The starting design was a 63-residue minibinder that laid its third helix across the target, a VapC family toxin of a type II toxin-antitoxin system from Sphingomonadales.

Target: MASPESPLLLDTHVLVWAATGDPRLERIDIALLRDPARDLCVNAVVAFELADLQSRGRIALSEPIEFLQQHMDLRLIDFPTACWQIAATLPPIHGDPIDRMLIAHALHAGMTLVTADPIIRRYPVACA

Starting design: SEIQELLSRLFDEAKAERSSEKLEATLRLTEEFLENADDSTDRQDKTMAHIMILRIERELRAQ

This is the structural model for those sequences.
């Protein structure tokens, strides 16, 4: 491969599984997460969803995103305004607005979206 | 906590020295910590250890 690998945009579940050692992490290609050529990115949408899930007691991870950034070399990135328009025009294959925003961001920025959700693979987004 | 500080220091030293041997030793220590962990073990220590494994593995591949 002659060009740099695209950054990885992690969905919320993948982030949580990696941070907690959850065996469901095996549902994705873990070798991608171990590749030092691939930046590990989390956007503002995932940061919000993590905080929301934590506030509802829905996940075992209680640490804030800042703790994960400190120890995981995560790149926390903004969600560009242009991505909202892209998300609004996506085919109605996936109804979850959070997932639609992640798909839009990965398309807009040329990132690979890391997710175990098979519905997302129906979009023309680089997906792992 | 003492384990979080120890693991961070060992990782930083191994990375600064570019020492695969020290990275592998830190990895084994981290894995052993998790293998001996139970419900009474501090949750944040366990989270840090899981994260540290990924961080060490990425650094080993970067060497």
């Amino acid at each position: 491969m002659a060009s740099p690998e695209s950054p990885l945009l992690l969905d919320t579940h993948v982030l949580v599984w990696a941070a907690t050692g959850d065996p469901r992490l095996e549902r994705i290609d873990i070798a991608l997460l171990r590749d030092p050529a691939r930046d590990l990115c989390v956007n503002a949408v995932v940061a919000f969803e993590l905080a929301d899930l934590q506030s509802r007691g829905r996940i075992a991870l209680s640490e804030p995103i800042e703790f994960l950034q400190q120890h995981m070399d995560l790149r926390l990135i903004d969600f560009p305004t242009a991505c909202w328009q892209i998300a609004a025009t996506l085919p109605p294959i996936h109804g979850d607005p959070i997932d639609r925003m992640l798909i839009a961001h990965a398309l807009h920025a040329g990132m690979t979206l890391v997710t175990a959700d098979p519905i997302i693979r129906r979009y023309p987004v680089a997906c792992a | 906590s003492e384990i979080q500080e120890l693991l961070s220091r060992l990782f930083d030293e191994a990375k600064a020295e570019r020492s695969s041997e020290k990275l592998e030793a830190t990895l084994r220590l981290t894995e052993e910590f998790l293998e001996n962990a139970d419900d009474s073990t501090d949750r944040q220590d366990k989270t840090m250890a899981h994260i540290m494994i990924l961080r060490i593995e990425r650094e080993l591949r970067a060497q």

All structures and changes in binding here were computed, not measured.

Early in helix 3, binder Q44 and T47 lay against target E63 and F67. In the middle, binder M48 and I51 covered a largely nonpolar patch formed by target A19, F67, L68, H71 and M72, while binder R55 made a salt bridge with target D73. Near the end, binder R58 hydrogen-bonded to the target backbone at L33, D35 and R38. Each trial made replacements in the parent, the best design up to that point.

## Trial 1

With M48D/H50K/E57A/R61S, the complex was predicted to be far less stable. No reliable pose emerged, so only the old contacts offer clues. M48D put a charge where methionine had covered target F67 and H71, and E57A removed a salt bridge to target R34. Either could have been costly, as could changing H50, beside target T20, or R61, beside target P36.

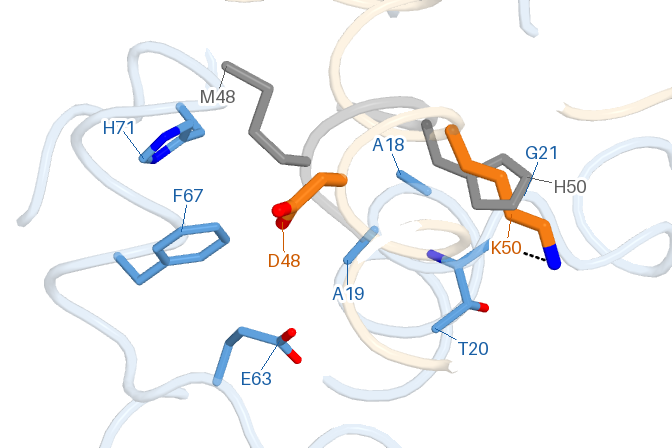
H50K and M48D near target T20, G21, F67 and H71, with old side chains gray, new ones orange and target residues blue. Only one of the repeated predictions is pictured each time, with dashes for its possible hydrogen bonds; the discussion ignores those that don't recur across predictions.

## Trial 2

Per the model, binding after D42P/I51L moved upward, and this became the parent. Binder position 42, in a loop, had no lasting target contact before or after. L51 met the same target residues as isoleucine had, while binder R43 and Q44 gained contacts with target A60 and E63. Leucine may have fitted better, or proline may have steadied the approach to helix 3.

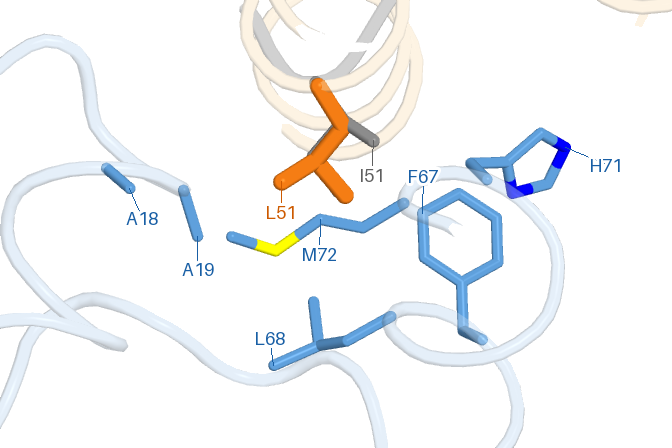
I51L among target A19, L68, H71 and M72.

## Trial 3

H50N/R61N left predicted binding about as it was, and the parent stayed. N50 gave up histidine's contacts with target T20 and G21 but hydrogen-bonded to the backbone of target A19. N61 removed a positive charge near target R34 and bonded to that residue's backbone. Gains and losses may have cancelled.

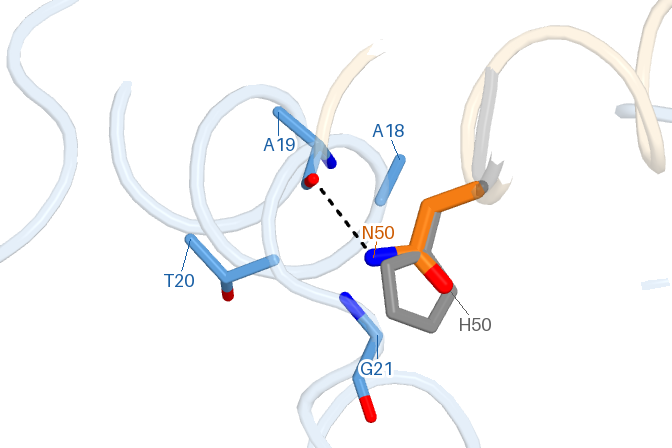
H50N beside target A19, T20 and G21.

## Trial 4

Once the binder acquired T47H/H50N/I53V/R61N, the modelled complex was more stable, and all were carried forward. H47 kept threonine's hydrogen bond to target E63, and its larger ring also reached target T20 and L61. Binder L51 gained target A18 and F67, though binder Q44 lost its backbone bond to E63. The asparagines behaved as in trial 3, and position 53 stayed off the interface. That made H47 the likeliest contributor, although it was not tested alone.

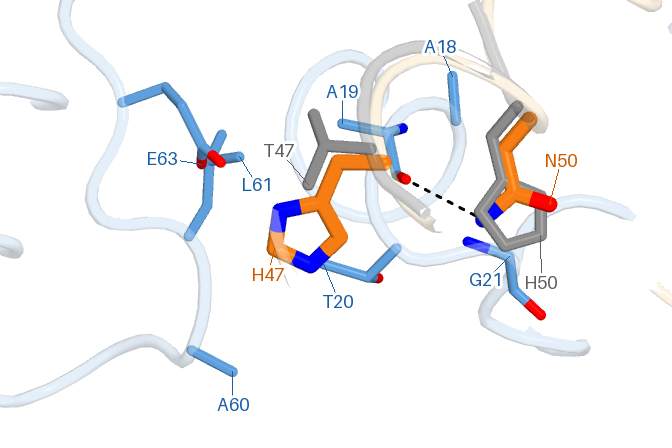
T47H and H50N near target A19, T20, L61 and E63.

## Trial 5

After R28A/Q44D, predicted binding moved neither up nor down, so the parent was retained. Position 28, in binder helix 2, did not engage the target. The shorter D44 still touched target E63 but no longer reached F67, suggesting that this edge contact was dispensable.

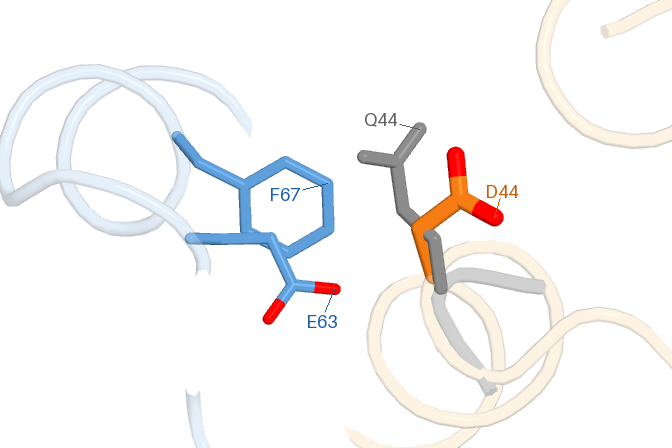
Q44D beside target E63 and F67.

## Trial 6

S8Y/Q44R/H47N/R58Q greatly weakened predicted binding and was discarded. The model could not place the binder with confidence. Binder S8, in helix 1, had only grazed target H71, and Q44 had already tolerated one replacement. Likelier causes were losing the broad H47 ring and shortening R58, since glutamine lacks arginine's reach and its array of hydrogen-bond donors.

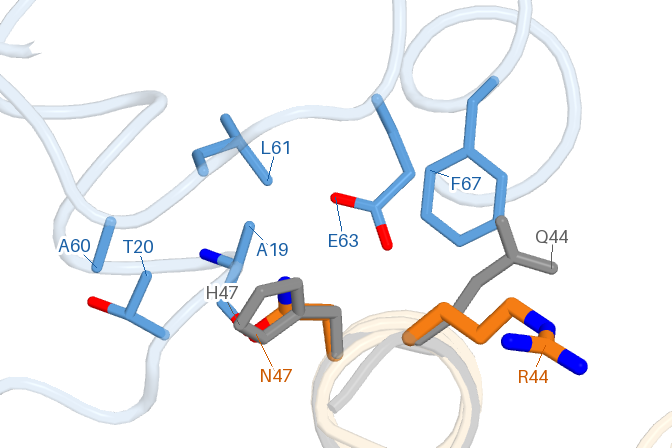
H47N and Q44R, laid onto the parent's pose, near target T20, L61, E63 and F67.

## Trial 7

Given Q4R/R55K/R58Q/N61D, the complex was expected to be much less stable, and the parent stood. There was no dependable pose. Binder Q4 had been peripheral, and K55 kept the charge that had paired with target D73. N61D removed the amide that had bonded to the backbone of target R34. R58Q, shared with trial 6, was again a suspect.

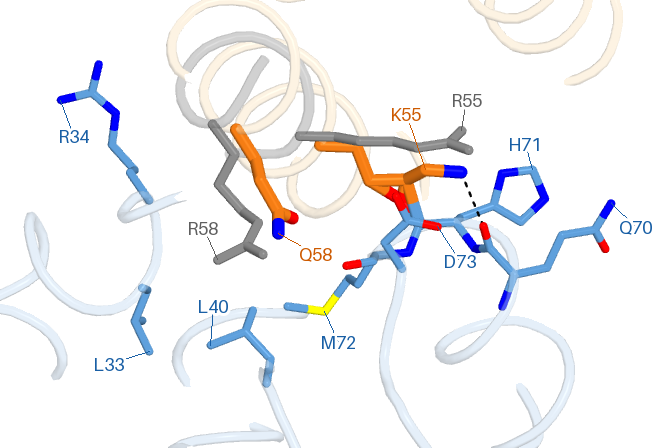
R58Q and R55K near target L33, R34, L40 and D73.

## Trial 8

Modelled binding after Q44W/L51M/R58I/A62Y fell sharply, and none was kept. The binder's placement was uncertain. Isoleucine's side chain could not supply R58's hydrogen bonds, and methionine changed the shape of the central nonpolar residue. The large rings at 44 and 62 might also have crowded target E63 and P36.

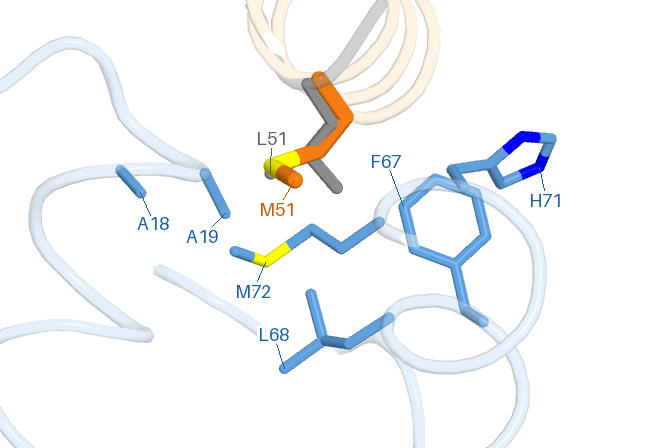
L51M, laid onto the parent's pose, among target A19, F67, L68, H71 and M72.

## Trial 9

K46I/H47V/M48F/L51F weakened predicted binding and was set aside. Position 46 merely brushed target A19 either way. V47 lost target T20, L61 and E63, including the hydrogen bond. Neither F48 nor F51 retained target F67, and binder R55 lost its salt bridge to target D73. The added rings may have displaced the helix, so extra nonpolar bulk did not mean a better fit.

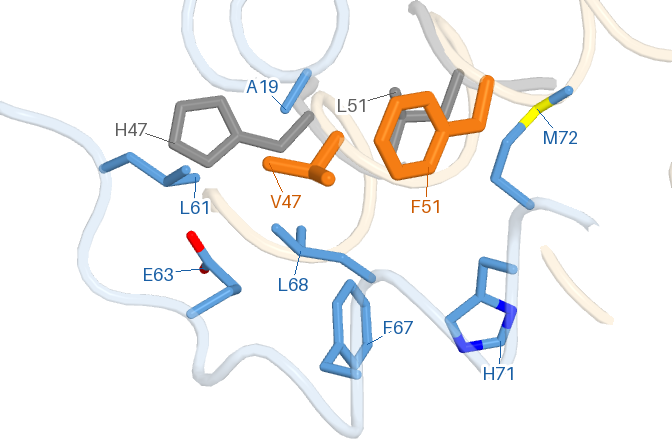
L51F and H47V near target A19, E63, F67 and M72.

## Trial 10

With K46Q/M48F/R55Y/E57Q, the computed complex was far less stable, leaving the parent in place. Position 46 remained marginal. Y55 touched target M72 and D73 but could not form the salt bridge, and Q57 exchanged its salt bridge to target R34 for a hydrogen bond. F48 lost target H71, while binder H47 and L51 both slipped off target F67. Lost charge pairing and a disturbed center probably combined.

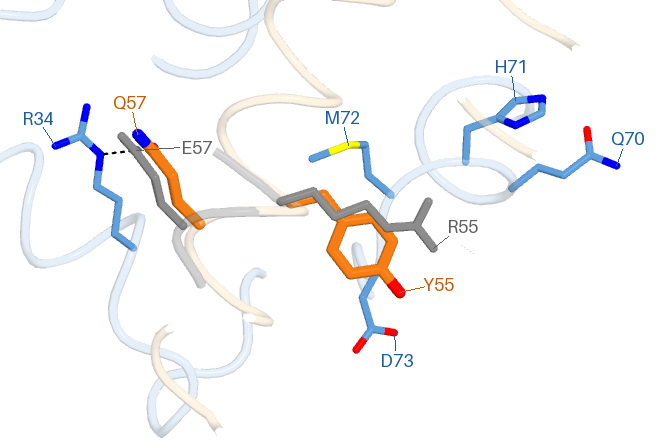
R55Y and E57Q near target R34, M72 and D73.

## Trial 11

According to the model, S8A/N50D/L51M/L54V sent binding steeply downward, and it was dropped. No trustworthy pose resulted, even with R58 intact. Unlike asparagine, a charged aspartate at 50 could not donate a hydrogen bond to the backbone of target A19. L54V shortened a side chain that had rested on target L33, and L51M again altered the center. The blame could not be divided.

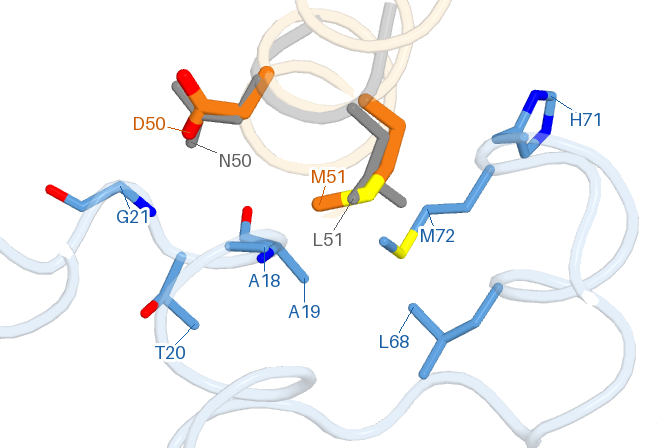
L51M and N50D, laid onto the parent's pose, near target A19, T20, H71 and M72.

## Trial 12

L10R/R43A/Q44D/E57Q strengthened predicted binding, giving a new parent. Position 10, in binder helix 1, lay away from the target, and position 43 only skimmed target E63. D44 lost target F67, as in trial 5, and Q57 again hydrogen-bonded to target R34 in place of a salt bridge. These contacts did not explain the gain, but they suggested that E57Q was not the main problem in trial 10.

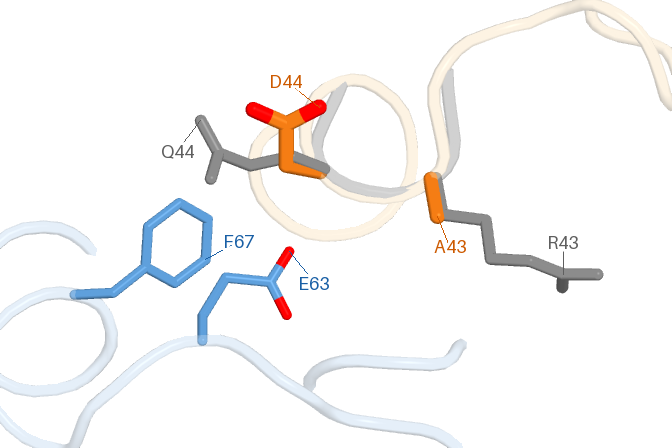
Q44D and R43A near target E63 and F67.

## Trial 13

Carrying S8Q/L51V/R55Y/R58Y, the binder was predicted to form a much less stable complex, and the parent remained. No convincing arrangement was found. Tyrosines replaced both the arginine paired with target D73 and the one gripping the target backbone, while valine shrank the central side chain. Several likely anchors were thus altered at once.

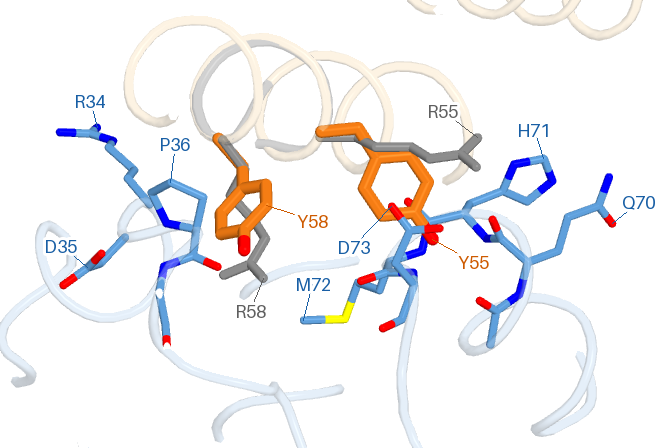
R58Y and R55Y, laid onto the parent's pose, near target R34, D35, P36 and D73.

## Trial 14

After D44Q/H47A/L51V/A62L, computed binding moved downward, so none was adopted. Q44 regained target F67 and a backbone bond to E63, and L62 touched target P36 as alanine had. However, A47 kept only target E63, without the hydrogen bond, and V51 lost target A18 and F67. The thinner center probably outweighed the gains at the edge.

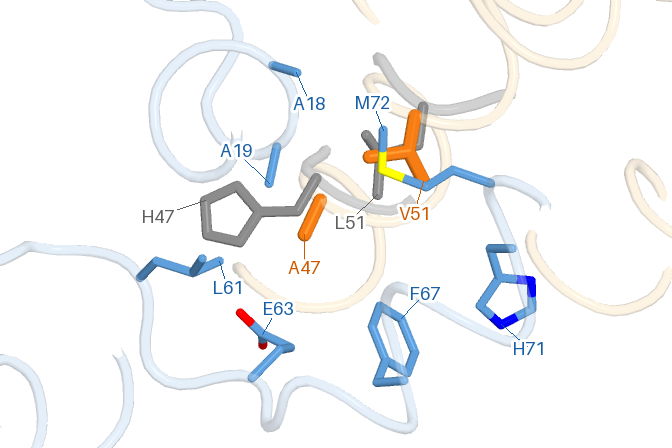
L51V and H47A near target A18, A19, E63 and F67.

## Trial 15

D44Y/N50T/R55K/R58A markedly weakened modelled binding and was not retained. The pose was too uncertain to read. Alanine removed the side chain that had bonded to the target backbone and covered target L40. The replacements beside target E63, A19 and D73 may have added to the loss.

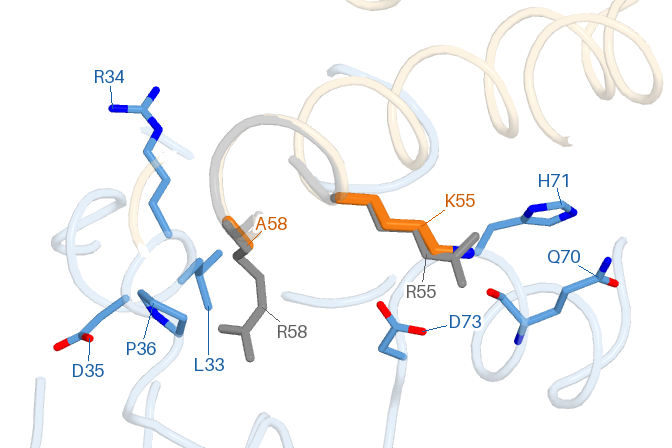
R58A and R55K, laid onto the parent's pose, near target L33, R34, D35 and D73.

## Trial 16

With A14G/N36Q, the predicted complex was about as stable as before, and the parent was kept. These positions, in binder helices 1 and 2, made no persistent target contact. Binder D44 picked up target F67, to little apparent effect.

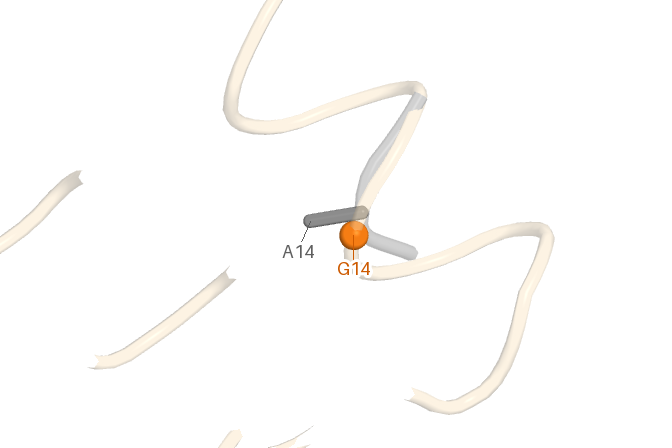
A14G in the binder, with no target residue near enough to draw.

## The final design and what the target wants

The best design came from trial 12 and carried L10R/D42P/R43A/Q44D/T47H/H50N/I51L/I53V/E57Q/R61N. It was predicted to bind far better than the start, with a confidently modelled interface.

Final design: SEIQELLSRRFDEAKAERSSEKLEATLRLTEEFLENADDSTPADDKHMANLMVLRIQRELNAQ

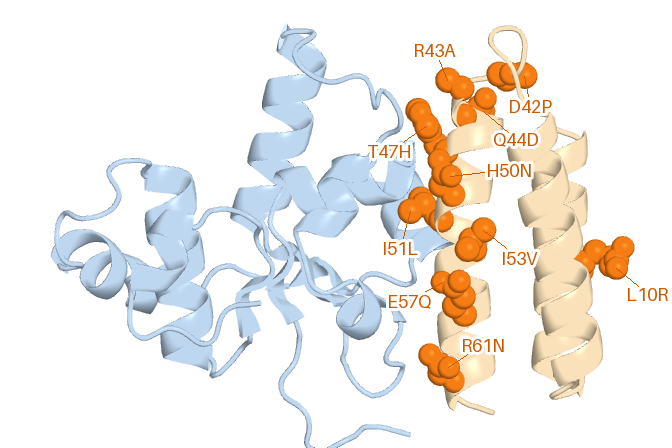
The final complex, with the target pale blue, the binder pale orange and side chains that differ from the start as orange spheres.

The predictions favored a helix with a snug nonpolar center and hydrogen bonds on either side, though grouped replacements make each preference an inference. At the center, they favored binder H47 reaching from target T20 to E63, M48 over target F67 and H71, and L51 between target A19 and M72, with L54 against target L33.

Around that center, they favored arginine at binder position 55 for target D73 and, especially, at 58 for the target backbone at L33, D35 and R38. Every variant lacking R58 lost a reliable pose, although each carried other replacements too. Neutral amides at binder positions 50, 57 and 61 suited the backbone of target A19 and the side chain and backbone of R34, while position 44 accepted glutamine or aspartate.

The predictions argued against replacing R58, shrinking position 47 or 51, putting aromatic rings at 48, 51 or 55, and introducing aspartate at 48, 50 or 61.